# Designing a minibinder against biogenesis of lysosome-related organelles complex 1 subunit 5

The target is biogenesis of lysosome-related organelles complex 1 subunit 5, from Flavobacteriaceae.

Target sequence: MEEVATNHIGLEAFHRESRKWISQLDFTADEITFFNHLLHSYVFEPDTPGLFQTLQKHQREIDLTRTKCVEMKRALLEHENQLSGLMEISSKTLDKAYQQHHLQFKEQMEECMRSFQKLKAEIFAYGQQILKKRHRRG

Starting binder: MTEEEKKVVSKFIEKIIKQMKLYEEEFKEALENGESEETLNAIRSEYQQLTKLLKETVQYVKANQ

Here is the predicted structure of the unmutated complex.
Amino acid sequence: MEEVATNHIGLEAFHRESRKWISQLDFTADEITFFNHLLHSYVFEPDTPGLFQTLQKHQREIDLTRTKCVEMKRALLEHENQLSGLMEISSKTLDKAYQQHHLQFKEQMEECMRSFQKLKAEIFAYGQQILKKRHRRG
Amino acid sequence: MTEEEKKVVSKFIEKIIKQMKLYEEEFKEALENGESEETLNAIRSEYQQLTKLLKETVQYVKANQ
């Protein structure tokens, strides 16, 4: 009795949080598009083997992030489809199993966003190194 | 910069600004709903990350004109 009423309130909160994560992943995809273009631009061309290795590392990291974000968005959309069906029937089957999956998405989102923030900072730092070398030589 | 590079950067800046506006609305709603200081600080942190991203993107453009 009380568990069913609590599950309905919890379902709406899960829905809002999942929609927020999907929005964040969509923006991350836009960021990935920009950074991928930046990493292949003439401005970011390396002039030492060490900078070349760093550039290639960042290009691979951007590709891996893209793949992870696509996979996470697919899984979240399926998670939302399951929630919509459960909300319609008001079932107690939205107990521990669904809540556990939702918590796993929360952890995955936090780790993905944290890792991506570090990668973005590193890419801008690489760009600053390239710019400093051009000013020194020129 | 090439015309294609200018279009990519301009579009990205528009997307950053759009995302900043979404966090502004989330912050206003959280205030109206009386949500916790922890929640408000989390939204503020997301917004601050976007202001940093915007600043670095603009600086990249200026450095490559």

All complexes here are computed models, and the binding outcomes drawn from them are predictions, not measurements.

## The first helix, facing the target's Phe27, Asp30 and Phe34

Design 1. The binder's Lys15 lies against the target's Asp30 and forms a salt bridge with it. Would K15N be considered an affinity-maturing change?

Result: No, it sharply erodes predicted affinity. Asn15 hydrogen-bonds to Asp30, but a short, neutral amide probably cannot replace the charge pairing. The starting binder remains the parent, the best design so far and the basis for each new mutation.

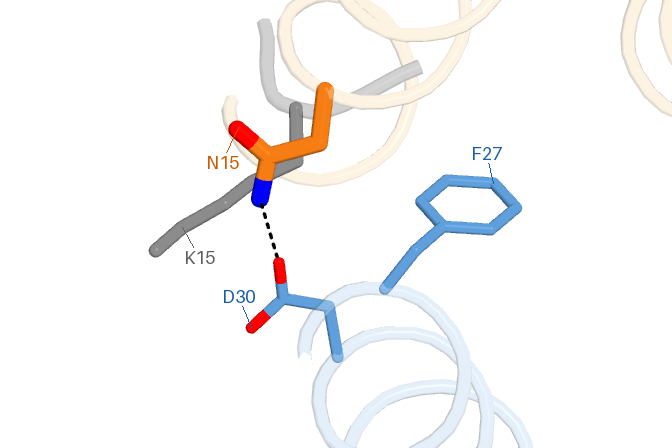
K15N beside target Phe27 and Asp30, with the old side chain gray, the new one orange and target residues blue. Each close-up shows one of several predicted models, with close polar atoms joined by dashes; a bond that most other predictions lack is treated as absent in the text.

Design 2. The binder's Phe12 rests on the target's Glu31 and Phe34. Does F12D weaken binding?

Result: Yes, predicted binding falls steeply. The model cannot place this binder reliably. Removing an aromatic ring and bringing an acid near Glu31 may both hurt.

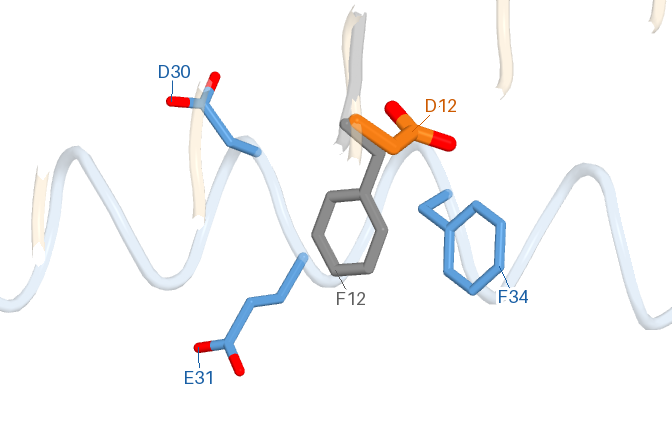
F12D, overlaid on the parent's pose, with target Asp30, Glu31 and Phe34.

## Both helices and the target's hydrophobic face

Design 3. Leu53, on the binder's second helix, nestles among the target's Phe27, Glu31, Phe35 and Phe124. Say we engineer L53I into the binder. Gain, loss, or no real change in binding?

Result: A large predicted loss. No dependable pose emerges. Isoleucine matches leucine in size but branches nearer the backbone, suggesting that this site is sensitive to shape.

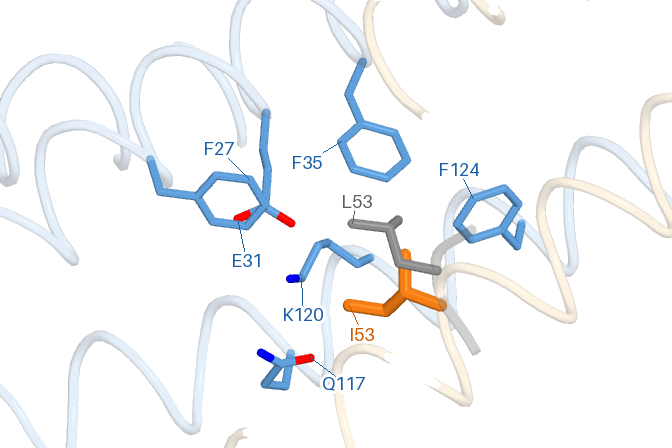
L53I among target residues including Phe27, Glu31, Phe35 and Phe124.

Design 4. K15R puts another positive residue in place of the binder lysine that leans on and pairs with the target's Asp30. Would it count as affinity maturation?

Result: No, it erodes modelled affinity. Arg15 keeps the salt bridge but loses the packing against Asp30, so lysine's fit seems to matter alongside its charge.

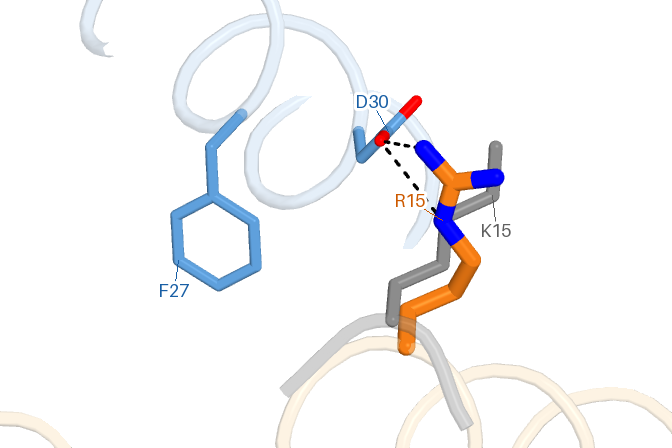
K15R with target Phe27 and Asp30.

Design 5. Gln19, on the binder's first helix, lies against the target's Phe27. Does Q19F weaken binding?

Result: Yes, the prediction is far weaker. Two aromatic rings might seem natural partners, but the binder's placement becomes uncertain. The rigid ring may be too bulky here.

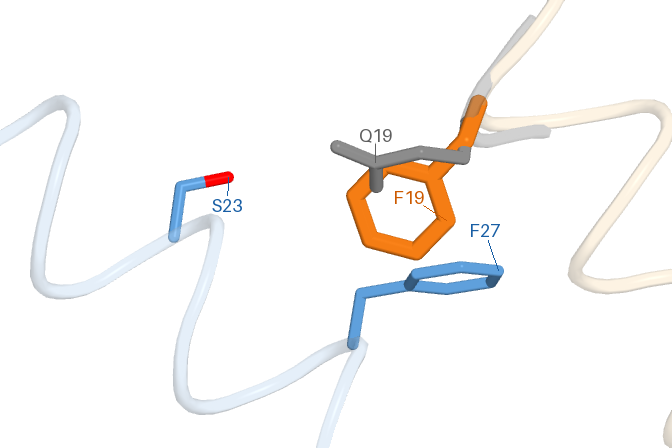
Q19F, overlaid on the parent's pose, with target Ser23 and Phe27.

Design 6. Val9, early in the binder's first helix, only grazes the target's Phe34. Say we introduce V9I. Gain, loss, or no real change?

Result: A predicted loss. The larger Ile9 still only brushes Phe34, while the binder's Gln49 stops packing against the target's Gln117. The local contacts offer no clear explanation.

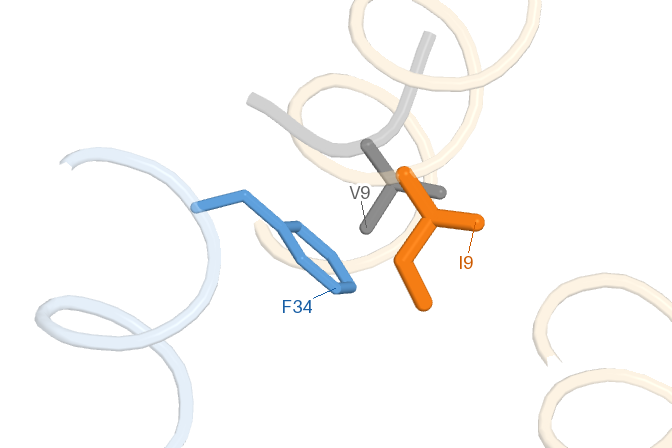
V9I near target Phe34.

Design 7. Tyr60, late in the binder's second helix, covers the target's Leu38, Val43 and Phe44. Would Y60S be an affinity-maturing change?

Result: No, computed affinity declines. Ser60 makes only glancing contact with the target's Phe124. The binder's Thr57 now meets the target's Phe34, but that apparently cannot make up for uncovering a hydrophobic patch.

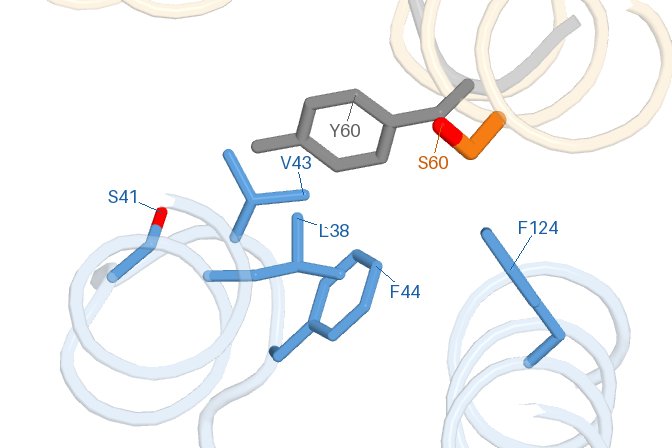
Y60S with target Leu38, Ser41, Val43, Phe44 and Phe124.

Design 8. Q19E turns the binder amide resting on the target's Phe27 into an acid of similar size. Does it weaken binding?

Result: No, it strengthens predicted binding, and this design becomes the parent. Glu19 stays on Phe27, and the binder's Tyr23 gains packing against the target's Lys20. A small adjustment along the helix may contribute, though the acid itself gains no new partner.

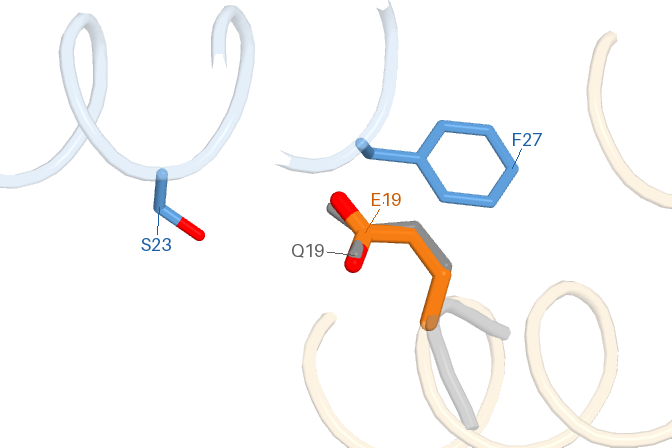
Q19E beside target Ser23 and Phe27.

## The end of the first helix

Design 9. The binder's Asn33, just before the loop between the helices, has no lasting contact with the target. Say we build in N33R. Gain, loss, or no real change?

Result: A predicted gain, so N33R joins Q19E in the parent. Arg33 lies against the target's Arg16, while the binder's Tyr23 loses its packing on the target's Lys20. Arginines can stack their flat ends despite their like charges, and the added contact may outweigh the repulsion.

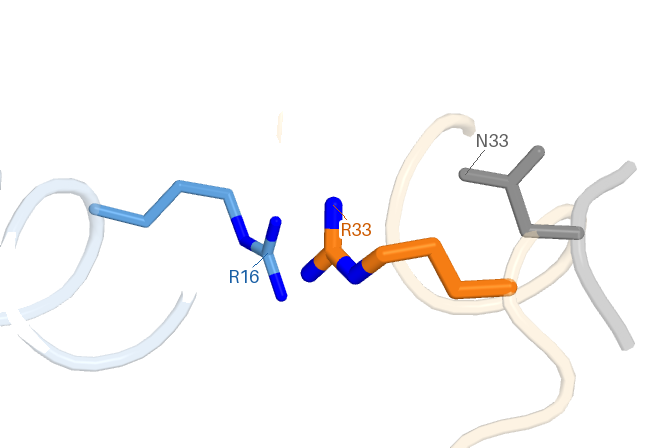
N33R next to target Arg16.

## The second helix, facing the target's Phe27, Gln117 and Phe124

Design 10. The binder's Leu50 sits against the target's Phe27. Would L50R mature affinity?

Result: No, it is expected to erode affinity. Arg50 still reaches Phe27, but the binder's Tyr23 loses its hydrogen bond to target Gln24, and the binder's Glu26 its packing on target Lys20. A long, charged side chain here may unsettle the neighboring helix.

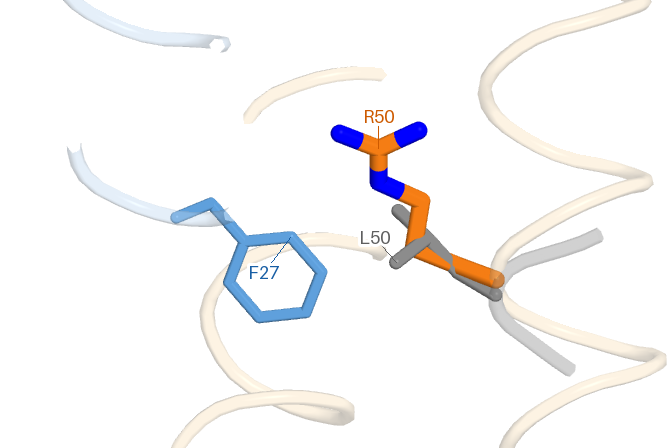
L50R beside target Phe27.

Design 11. L53M puts a flexible, unbranched chain where the binder's leucine touches the target's Phe27, Glu31, Phe35 and Phe124. Does it weaken binding?

Result: Yes, severely, according to the prediction. Met53 keeps Phe35 and Phe124 and reaches the target's Lys120, but gives up Phe27 and Glu31. As with isoleucine, hydrophobic character seems insufficient without leucine's shape.

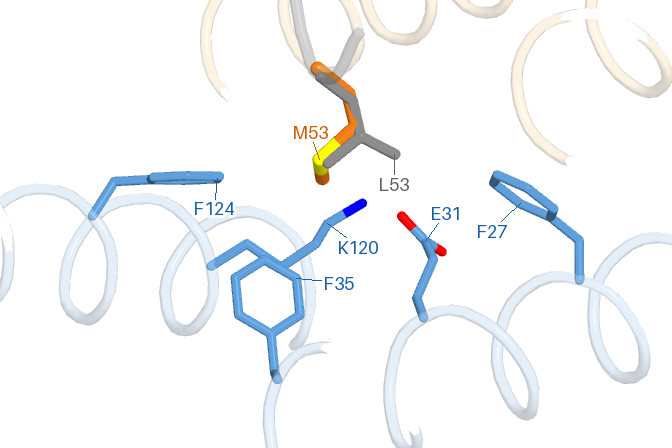
L53M among target Phe27, Glu31, Phe35, Lys120 and Phe124.

Design 12. The binder's Glu56 leans on the target's Phe124. Say we shorten it with E56D. Gain, loss, or no real change?

Result: A gain in modelled binding, and the parent now carries Q19E, N33R and E56D. Asp56 still touches Phe124, and the backbone of the binder's Ala63 gains a hydrogen bond to the target's His135. The shorter acid may let this end of the helix settle more comfortably.

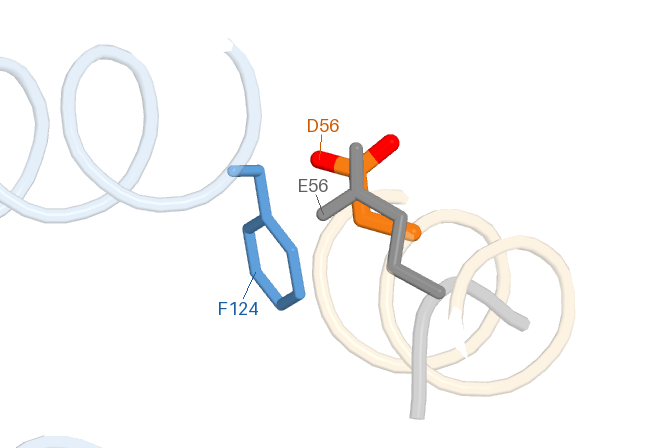
E56D next to target Phe124.

Design 13. The binder's Gln49 both touches and hydrogen-bonds to the target's Gln117. Would Q49G be considered affinity-maturing?

Result: No, predicted affinity stays about flat, and the parent keeps Gln49. Gly49 has no persistent target contact, and the bond from binder Ala63 to target His135 also disappears. These polar contacts appear to add little, perhaps because water can replace them.

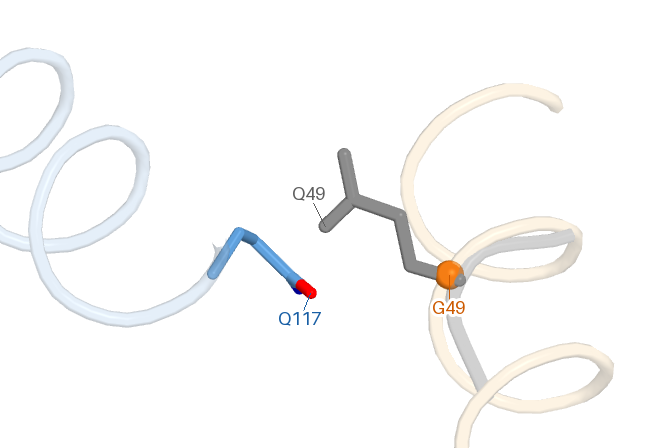
Q49G near target Gln117.

## Around the target's Phe27, Phe34 and Phe124

Design 14. F12W enlarges the binder ring that lies on the target's Glu31 and Phe34. Does it weaken binding?

Result: Yes, it is predicted to. Trp12 keeps both partners and adds the target's Phe27 and Asp30, but the binder's Lys15 no longer packs against Asp30. The larger ring may win its extra contacts by crowding an important neighbor.

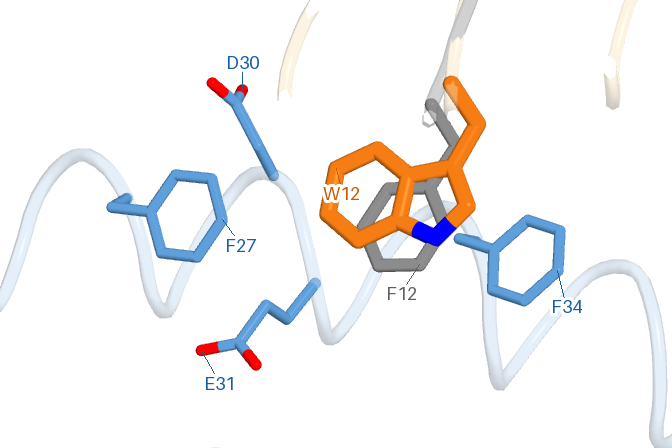
F12W with target Phe27, Asp30, Glu31 and Phe34.

Design 15. The parent's Glu19 rests on the target's Phe27. Say we engineer in E19D. Gain, loss, or no real change?

Result: No real change in predicted binding, so the parent stands. Asp19 makes no consistent contact, and the binder adopts a different pose. Touching Phe27 from here may be dispensable, although the new pose complicates the comparison.

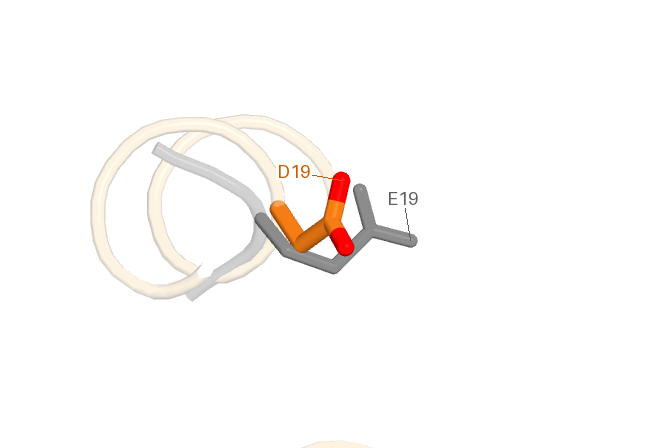
E19D, with the parent overlaid on the new pose and no target residue near enough to draw.

Design 16. The parent's Asp56 contacts the target's Phe124. Would D56M be an affinity-maturing change?

Result: No, it greatly erodes computed affinity. Met56 still touches Phe124, while the bond from binder Ala63 to target His135 is lost. Q49G loses that bond without evident cost, so a preference for a short acid at position 56 is the likelier explanation.

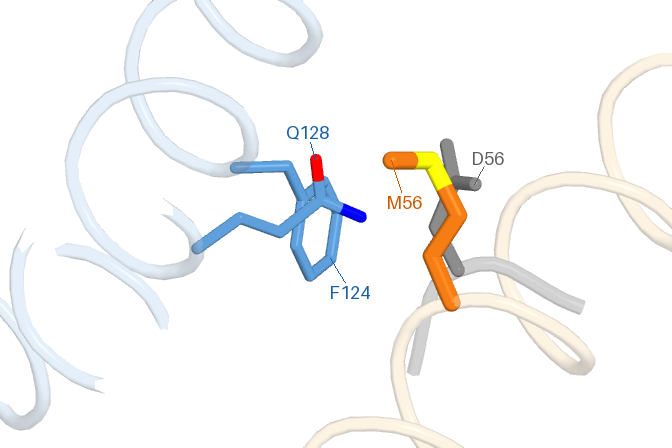
D56M beside target Phe124 and Gln128.

Design 17. K15I places a branched hydrocarbon where the binder's lysine forms its salt bridge with the target's Asp30. Does it weaken binding?

Result: Yes, modelled binding is much weaker. The binder sits differently, with Ile15 against the target's Phe34 and Phe124. The salt bridge probably helps hold the first helix in position.

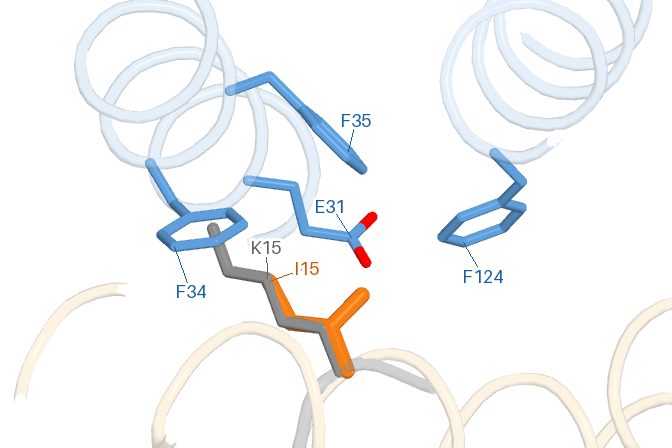
K15I, with the parent overlaid on the new pose, among target Glu31, Phe34, Phe35 and Phe124.

Design 18. The parent's Glu19 lies against the target's Phe27. Say we restore the original glutamine with E19Q. Gain, loss, or no real change?

Result: No real change is predicted, and Glu19 stays in the parent. Gln19 keeps the Phe27 contact and hydrogen-bonds to the target's Ser23. Meanwhile, binder Tyr60 loses contact with target Leu131, and binder Ala63 its bond to target His135. These changes may cancel, or the earlier benefit of Q19E may depend on the surrounding sequence.

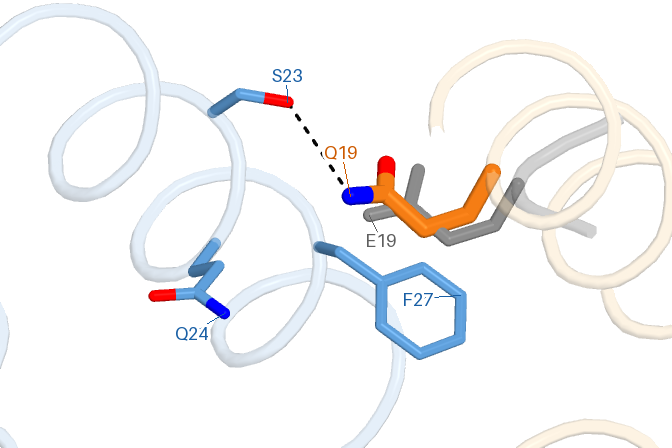
E19Q with target Ser23, Gln24 and Phe27.

## What this target wants from a binder

The best design overall carries Q19E, N33R and E56D. It is predicted to bind far better than the starting binder, and its interface is modelled with confidence.

Final binder: MTEEEKKVVSKFIEKIIKEMKLYEEEFKEALERGESEETLNAIRSEYQQLTKLLKDTVQYVKANQ

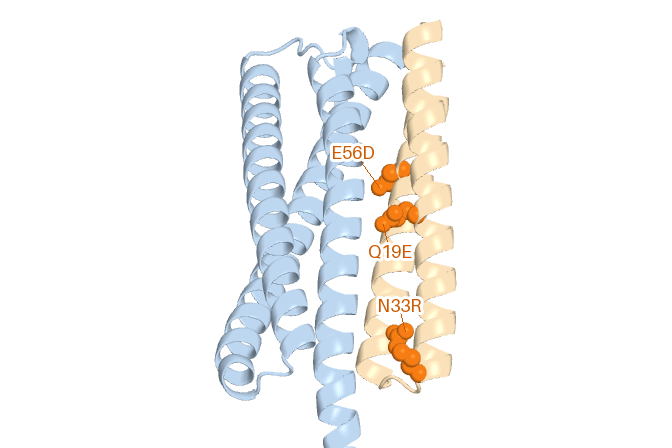
The whole final complex, with the target pale blue, the binder pale orange and the side chains from Q19E, N33R and E56D as orange spheres.

The predictions favor a closely fitted hydrophobic core. The binder needs leucine at 53 among the target's Phe27, Phe35 and Phe124, and phenylalanine at 12 against the target's Glu31 and Phe34. It also does better keeping Leu50 on target Phe27 and Tyr60 by target Leu38. Beside this core, lysine at binder position 15 offers both the charge and the fit for the target's Asp30.

Toward the edges, the predictions favor arginine at binder position 33 and a short acid at 56. In the final model, the target's Arg16 touches binder Arg33 and forms a salt bridge with binder Glu35, which may ease the repulsion. Binder position 19 accepts glutamate, aspartate or glutamine in this background, and position 49 tolerates glycine.

On the binder, the predictions argue against removing the charge at 15, reshaping Leu53, placing an acid or a larger ring at 12, or introducing Ile9, Phe19, Arg50, Met56 or Ser60. Although the target's face is rich in phenylalanines, none of the bulkier hydrophobic replacements tried improves predicted binding.